Mutations at a nanobody's interface with FlgN

The target was the flagellar protein FlgN from Pontibacter: MENLVEYLDESLVPLEEKTKTYLDVEHNIRLLEVELLSLQSIRPDFSPDSQDAEQSASAGNLSRKLNDKEKRLAELVEYYKALRQEVINMLPETNRLFELNLGYGPSMVGYFTIDPETHQPLPEPVLRIVH

The starting binder was this nanobody, numbered sequentially along its chain: QVQLAETGGGLVQPGGARTLSCAASESISKFIFMGWYRQAPGKPRELVAEISITGGTKYGDSLKGRFTISRDNAANTVNLQMNNLAPEDTALYYCNAELLLGGILHEYWGQGTQVTVSS

This is the structural model for those sequences.
């Protein structure tokens, strides 16, 4: 491993830190999505026989909890989009992979507007993170 | 290690206004969420206001638009402007913040500041 050369390239340290945060936020988004699916599966049925004020209050509390978590998910997604753009902006060049240390040995990050195999424009640019 | 400190509490006349401030030992730009909760005697703790790292805000249902949360990056505080205060607003007000660290959201609380609205 040629890690001493990697240490001399300190211009990539901000990119490494931003990419780690980006992946951490992605992980938390996925955890929250799983939590939301779980909570939605326990939502009480609409029942015409539900006459108990306590049951109505419990259904209302669950609905507020779901709405609160959906709003938090939307906020994390907005932050994720901002982080994605920051990672893209920190890359030295498009259409190249750059080696980063993301905590488990070398990883590769790049932002592509062309398909590297066909040399044709991609339908949409893609940020690639390869472990 | 993250410390949150509330200021601005005290005794207020009905109809009055007050600004609470929450100072953090870390830059407030690092917190994904910051906000204010309150707890009156005999009642559960309830959300007052929350602001996200992107500036999105959320308010508790009972506030009727009287409260505003904001960030002050220069002072490194998150502030709660409270207007038209009433005796039902009497509570211990807590600052809350969430920091993403090692892939996990960690939650921190201040000690609280008392707001008392005298009739």
């Amino acid at each position: 491993m040629e890690n001493l050369v990697e240490y001399l390239d300190e211009s990539l340290v901000p990119l490494e830190e931003k990419t780690k945060t980006y992946l951490d936020v992605e992980h938390n988004i996925r955890l929250l999505e799983v939590e939301l699916l779980s909570l939605q599966s326990i939502r009480p049925d609409f029942s015409p026989d539900s006459q108990d004020a306590e049951q109505s209050a419990s259904a209302g509390n669950l609905s507020r909890k779901l709405n609160d978590k959906e709003k938090r998910l939307a906020e994390l997604v907005e932050y994720y989009k901002a982080l994605r753009q920051e990672v893209i902006n920190m890359l030295p060049e498009t259409n190249r992979l750059f080696e980063l240390n993301l905590g488990y040995g070398p990883s590769m990050v790049g932002y592509f507007t062309i398909d590297p195999e066909t040399h044709q424009p991609l339908p949409e640019p893609v940020l690639r993170i390869v472990h | 290690q993250v410390q949150l400190a509330e200021t601005g509490g005290g005794l207020v006349q009905p109809g009055g206004a007050r600004t609470l401030s929450c100072a953090a030992s870390e830059s407030i730009s690092k917190f994904i969420f910051m906000g204010w909760y309150r707890q009156a005697p005999g009642k559960p703790r309830e959300l007052v206001a929350e602001i996200s790292i992107t500036g999105g805000t959320k308010y508790g249902d009972s506030l009727k638009g009287r409260f505003t949360i904001s960030r002050d990056n220069a002072a490194n505080t998150v502030n709660l402007q409270m207007n038209n205060l009433a005796p039902e607003d009497t509570a211990l007000y807590y600052c809350n913040a969430e920091l993403l660290l090692g892939g996990i959201l960690h939650e921190y609380w201040g000690q609280g500041t008392q707001v008392t609205v005298s009739s």

All structures and binding outcomes here were computed, with no experimental measurements behind them.

1. Bearing the Phe33Glu mutation in CDR1, the binder was predicted to bind far less strongly. Phe33 had rested against target residues Arg72, Glu75 and Leu76, whereas the variant could not be placed reliably on FlgN. An aromatic ring can cover both a leucine and the carbon stems of charged residues. Glutamate probably gave up that cover while bringing a negative charge near Glu75. The starting design remained the baseline.

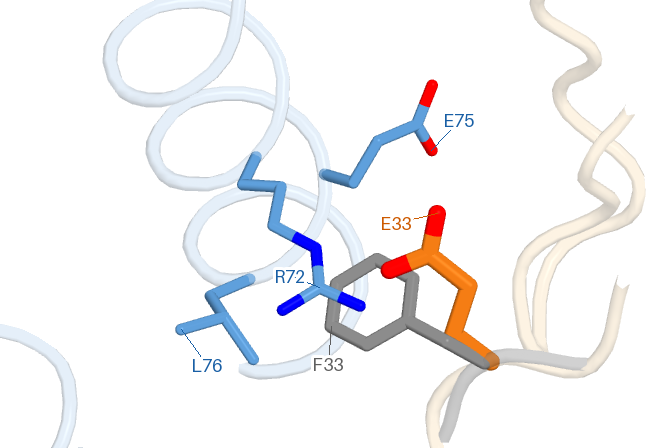
Phe33Glu laid onto the earlier pose, with the old side chain gray, the new one orange, and target Arg72, Glu75 and Leu76 blue. Dashes in these pictures mark polar contacts in a single prediction; some don't hold up in repeat predictions, and the text doesn't count them.

2. Incorporating Lys58Asp in CDR2 sharply reduced predicted affinity. The lysine had formed a salt bridge with the target's Asp68 and lain against its Lys71. No dependable binding pose emerged for the variant, plausibly because an attraction to Asp68 had become a repulsion and the shorter side chain offered less packing surface. Lys58 was kept.

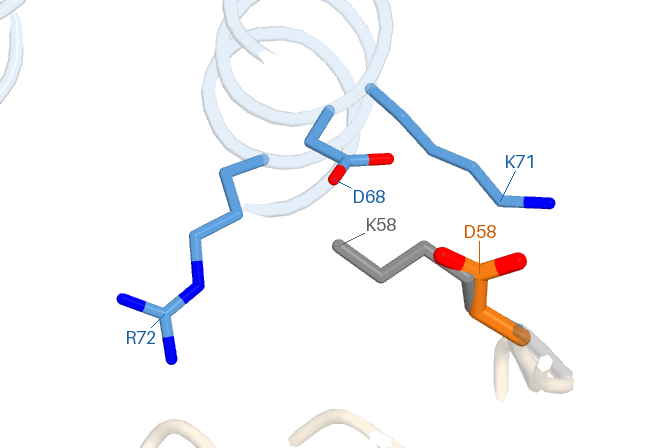
Lys58Asp overlaid on the earlier pose, beside target Asp68, Lys71 and Arg72.

3. Phe33Pro likely disfavored complex formation, by a large computed margin. The CDR1 ring that had covered target Arg72, Glu75 and Leu76 was again removed, and the binder's placement became uncertain. Proline can distort a backbone, but since glutamate had also fared badly here, loss of the ring's packing was the simpler inference. The baseline stood.

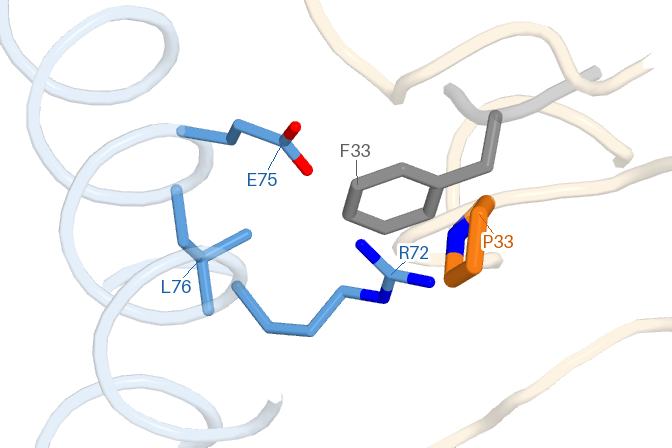
Phe33Pro with target Arg72, Glu75 and Leu76.

4. Thr57Trp in CDR2 was expected to improve binding, and it entered the baseline. Thr57 had made a backbone hydrogen bond to target Lys71, while the tryptophan had no lasting contact with FlgN. Elsewhere, binder Leu105 gained a backbone hydrogen bond to target Asn28 and packing against Leu76. Against that, binder Ser52 lost its hold on target Glu75, binder Thr54 left target Glu78, and binder Glu50 came near the like-charged Glu75. The benefit may have been indirect, as the tryptophan's own contacts did not explain it.

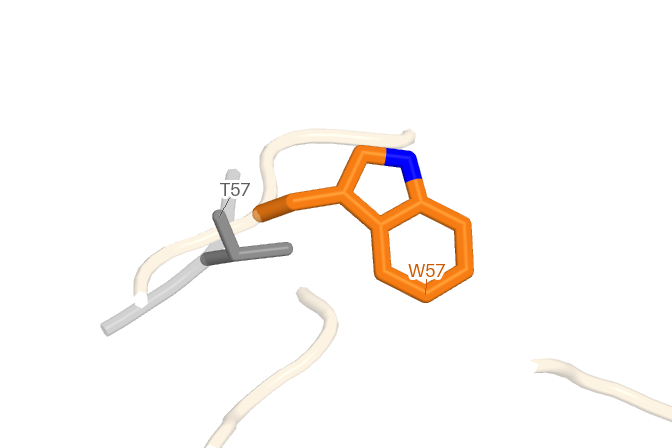
Thr57Trp, with no target residue near enough to be drawn.

5. The predicted affinity of the variant combining Glu50Ser and Lys58Glu in CDR2 with Gly103Lys in CDR3 decreased. Ser50 gave up the salt bridge to target Arg72. Lys58 had by now been sitting near that arginine, and Glu58 instead paired with target Lys71 but approached the negative Asp68. Lys103 kept the backbone hydrogen bond to target Asn28, adding a salt bridge to Asp24 and packing against His27. Binder Ser52 regained target Glu75, while binder Leu105 lost its round 4 gains. The new pairings apparently did not repay the losses, though no single mutation could be blamed. None was carried forward.

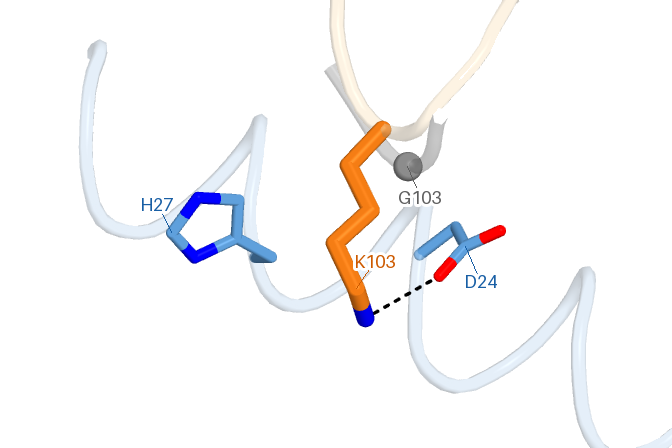
Gly103Lys with target Asp24 and His27.

6. Glu50Gln in CDR2, with Leu100Arg and Leu105Thr in CDR3, rendered the binder far less potent in the prediction. In the baseline, Glu50 had paired with target Arg72, Leu100 had touched target Asp24, and Leu105 had lain against target Asn28 and Leu76. The variant yielded no trustworthy complex. Removing a charge partner along with nonpolar surface could account for this, but the effects were not separable, and the set was dropped.

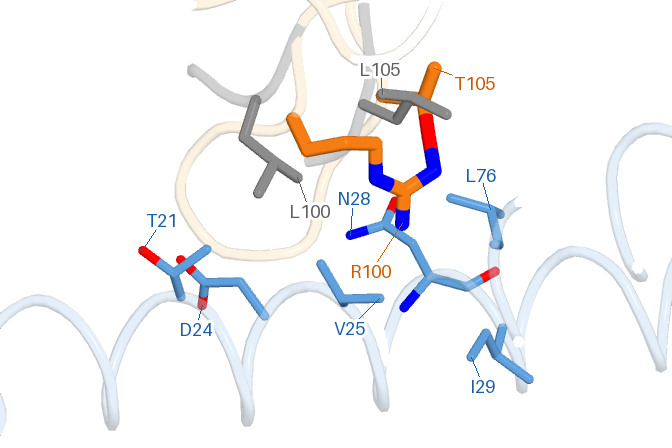
Leu100Arg and Leu105Thr laid onto the earlier pose, among target residues including Asp24, Val25, Asn28 and Leu76.

7. Bearing Phe33Leu, Glu50Asn and Glu98Tyr, one in each CDR, the binder was predicted to hold FlgN much less strongly. All the replaced residues had engaged target Arg72, Phe33 through packing and the glutamates through salt bridges. The variant's pose was unresolved. A smaller nonpolar group and neutral replacements for the acids probably made a poor pocket for a positive side chain. The baseline was unchanged.

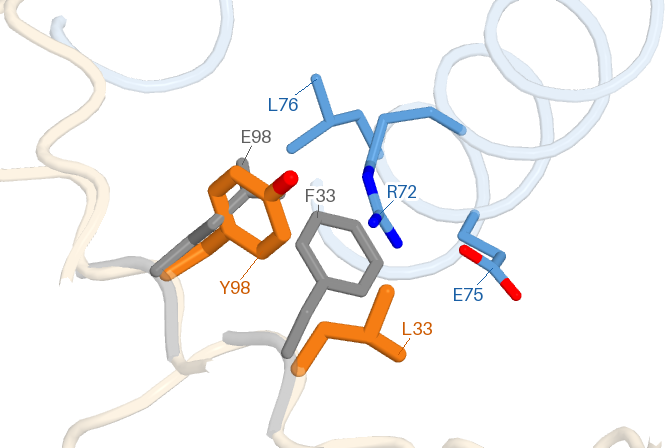
Phe33Leu and Glu98Tyr overlaid on the earlier pose, with target Arg72, Glu75 and Leu76.

8. Incorporating Ile53Phe in CDR2 greatly reduced computed affinity. Ile53 had nestled against target Tyr79, and with phenylalanine the binder found no convincing placement. Both side chains are hydrophobic, so shape was the likelier problem: a long, flat ring may not have fitted where a compact, branched group did. Ile53 stayed.

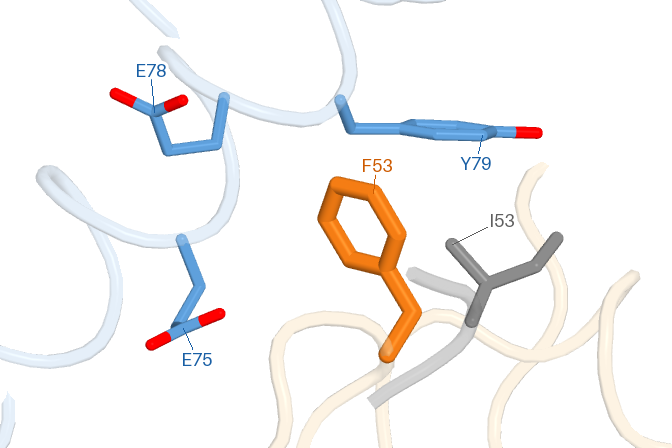
Ile53Phe with target Glu75, Glu78 and Tyr79.

9. Leu105Trp in CDR3 likely favored complex formation, according to the prediction, and gave the new baseline. Leucine had contacted target Asn28 and Leu76, while tryptophan lay against Arg72 and Leu76. Its broad ring suits both an arginine's flat, positive group and a leucine's nonpolar surface, which may explain the gain. The pose also shifted. Binder Ile32 reached target Glu75 and Leu76, and binder Phe33 exchanged Leu76 for target Lys71. Binder Glu50 lost its salt bridge to Arg72 but escaped the like charge of Glu75.

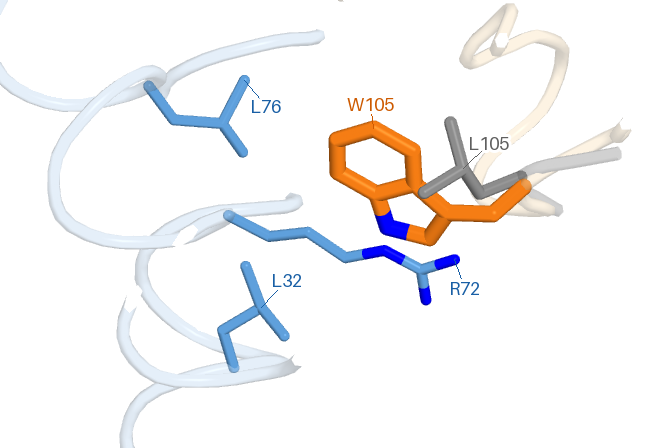
Leu105Trp, with the old binder laid onto the new pose, near target Leu32, Arg72 and Leu76.

10. Gly56Asn and Trp57Thr in CDR2, together with His106Tyr in CDR3, were expected to improve binding, and all three joined the baseline. Gly56 had made no persistent contact, whereas Asn56 hydrogen-bonded to target Glu75 and Glu78, as an amide donor readily can with carboxylates. Binder positions 57 and 106 had no stable contact before or after. Asn56 thus offered the most visible explanation, although it was not tested alone. This round also reversed round 4, so Trp57 was dispensable in this setting.

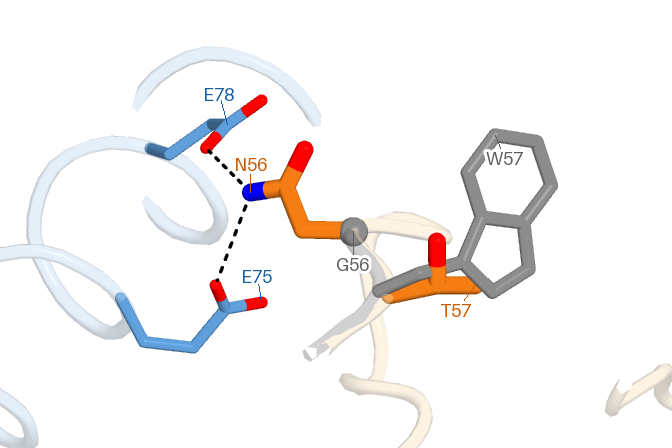
Gly56Asn and Trp57Thr with target Glu75 and Glu78.

11. The Glu98Trp variant's predicted affinity fell steeply. Glu98 in CDR3 had kept its salt bridge to target Arg72 through the shift in pose, and without it no reliable complex was modelled. Tryptophan had suited this same arginine from position 105, but here it removed the complementary charge and may have crowded the site. This was consistent with round 7, which also put a ring at position 98. Glu98 was retained.

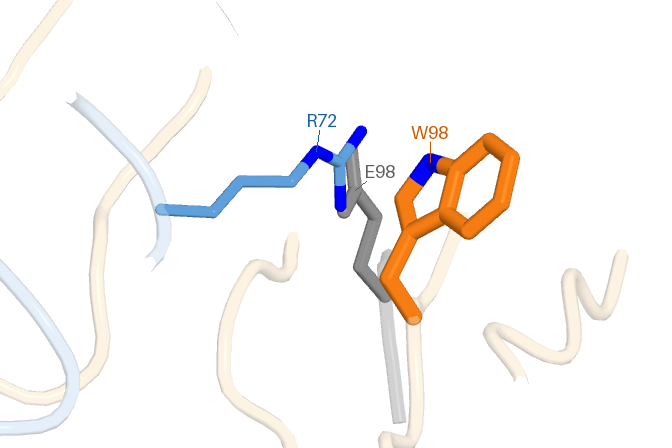
Glu98Trp with target Arg72.

12. Ile32Thr and Phe33Ile in CDR1, with Leu100Phe in CDR3, rendered the modelled binder far less potent at binding FlgN. Ile32 had covered target Glu75, Leu76 and Tyr79, Phe33 had covered target Lys71, Arg72 and Glu75, and Leu100 had met target Asn28 and Leu76. The variant had no well-defined pose. Changing polarity, size and shape at once probably disrupted the nonpolar center of the interface, with each mutation's share unknown. All three were set aside.

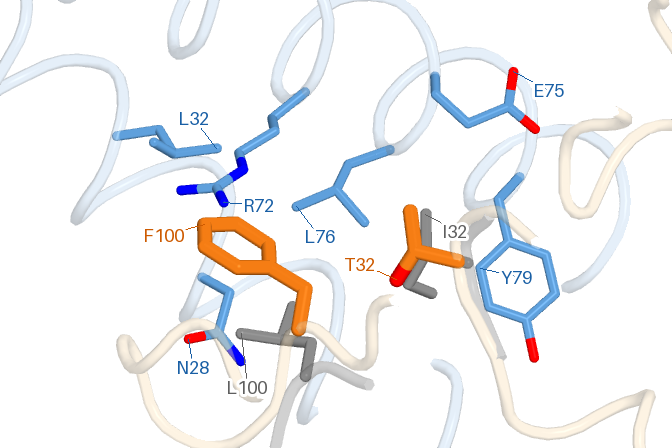
Leu100Phe and Ile32Thr laid onto the earlier pose, among target residues including Asn28, Glu75, Leu76 and Tyr79.

13. Bearing Ser52His in CDR2, the binder was predicted to bind far more weakly. In the baseline, Ser52 was once again tucked against target Glu75 and hydrogen-bonded to it. Histidine can also donate a hydrogen bond, yet this variant could not be positioned with confidence. Its ring was presumably too bulky to reproduce the geometry of the small hydroxyl. The baseline held.

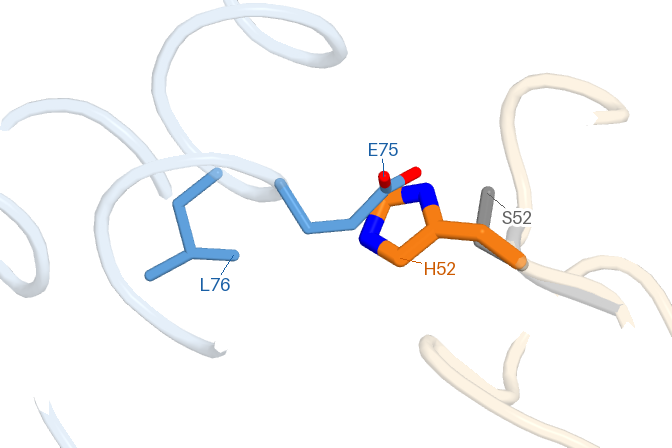
Ser52His overlaid on the earlier pose, with target Glu75 and Leu76.

14. Incorporating Ser52Phe reduced predicted affinity, though less severely than histidine had. Phe52 lost the hydrogen bond to target Glu75 but leaned against Lys71 and Glu75 in a shifted pose. Binder Glu50 and Lys58 recovered salt bridges to target Arg72 and Asp68, respectively, while binder Ile32 and Phe33 lost part of their packing. The ring seemed to be accommodated at the expense of CDR1, again suggesting that a small residue suited position 52. Serine was kept.

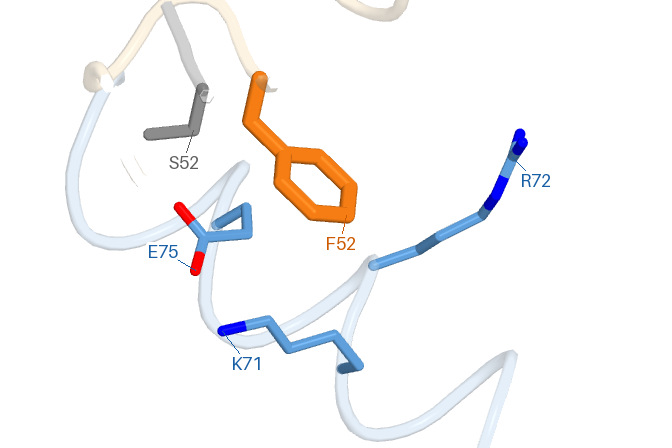
Ser52Phe with target Lys71, Arg72 and Glu75.

15. Leu100Ile in CDR3 was predicted to disfavor complex formation strongly. Leucine had spanned target Asn28 and Leu76, whereas isoleucine touched Asp24 and Asn28. Binder Gly102 and Gly103 gained backbone hydrogen bonds to Asp24, but binder Ile53 lost contact with target Glu75. Branching closer to the backbone may have cost the reach to Leu76, although these modest changes did not fully explain so large a drop. Leu100 remained.

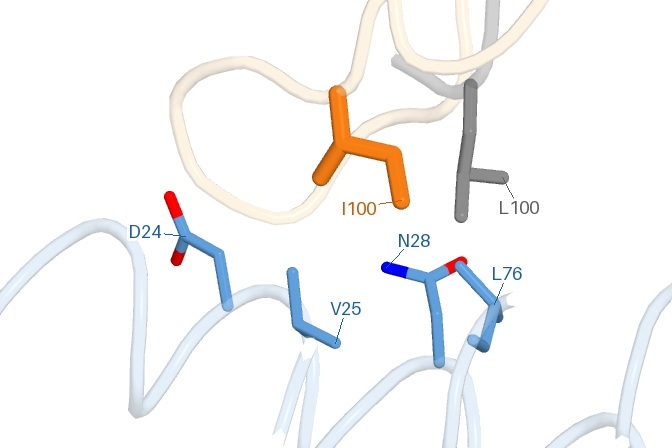
Leu100Ile with target Asp24, Val25, Asn28 and Leu76.

The best design overall was the baseline from round 10, which differed from the start by Gly56Asn, Leu105Trp and His106Tyr. It was predicted to bind far better than the start, with a confidently modelled interface.

Its sequence was: QVQLAETGGGLVQPGGARTLSCAASESISKFIFMGWYRQAPGKPRELVAEISITGNTKYGDSLKGRFTISRDNAANTVNLQMNNLAPEDTALYYCNAELLLGGIWYEYWGQGTQVTVSS

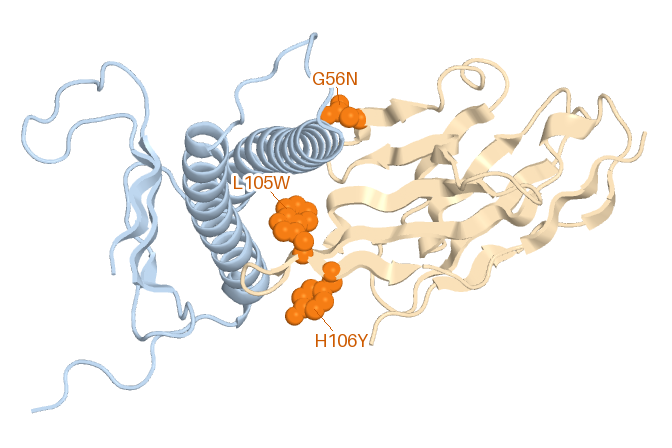
The whole final complex, with the target pale blue, the binder pale orange, and side chains that differ from the start as orange spheres.

The predictions favored a binder that covered the helical FlgN surface around Arg72, Glu75, Leu76 and Tyr79 with closely fitted nonpolar side chains. On the binder, this meant aromatic rings at 33 and 105, isoleucines at 32 and 53, and a leucine at 100 reaching from target Asn28 to Leu76. They also favored partners for the target's charges: an acid at binder position 98 for Arg72, and small hydrogen-bond donors, Ser52, Thr54 and Asn56, for the acidic patch of target Glu75 and Glu78. Binder Glu50 was more adaptable, ending up paired with target Lys71.

The changes to avoid, by these predictions, were removing the ring at binder position 33, putting rings at 52, 53 or 98, placing an acid at 58 near target Asp68, and altering the branching at 100. Added bulk was favored at 105, where it could lie across target Arg72 and Leu76, while at 53 and 100 the exact shape appeared to matter more than hydrophobicity alone.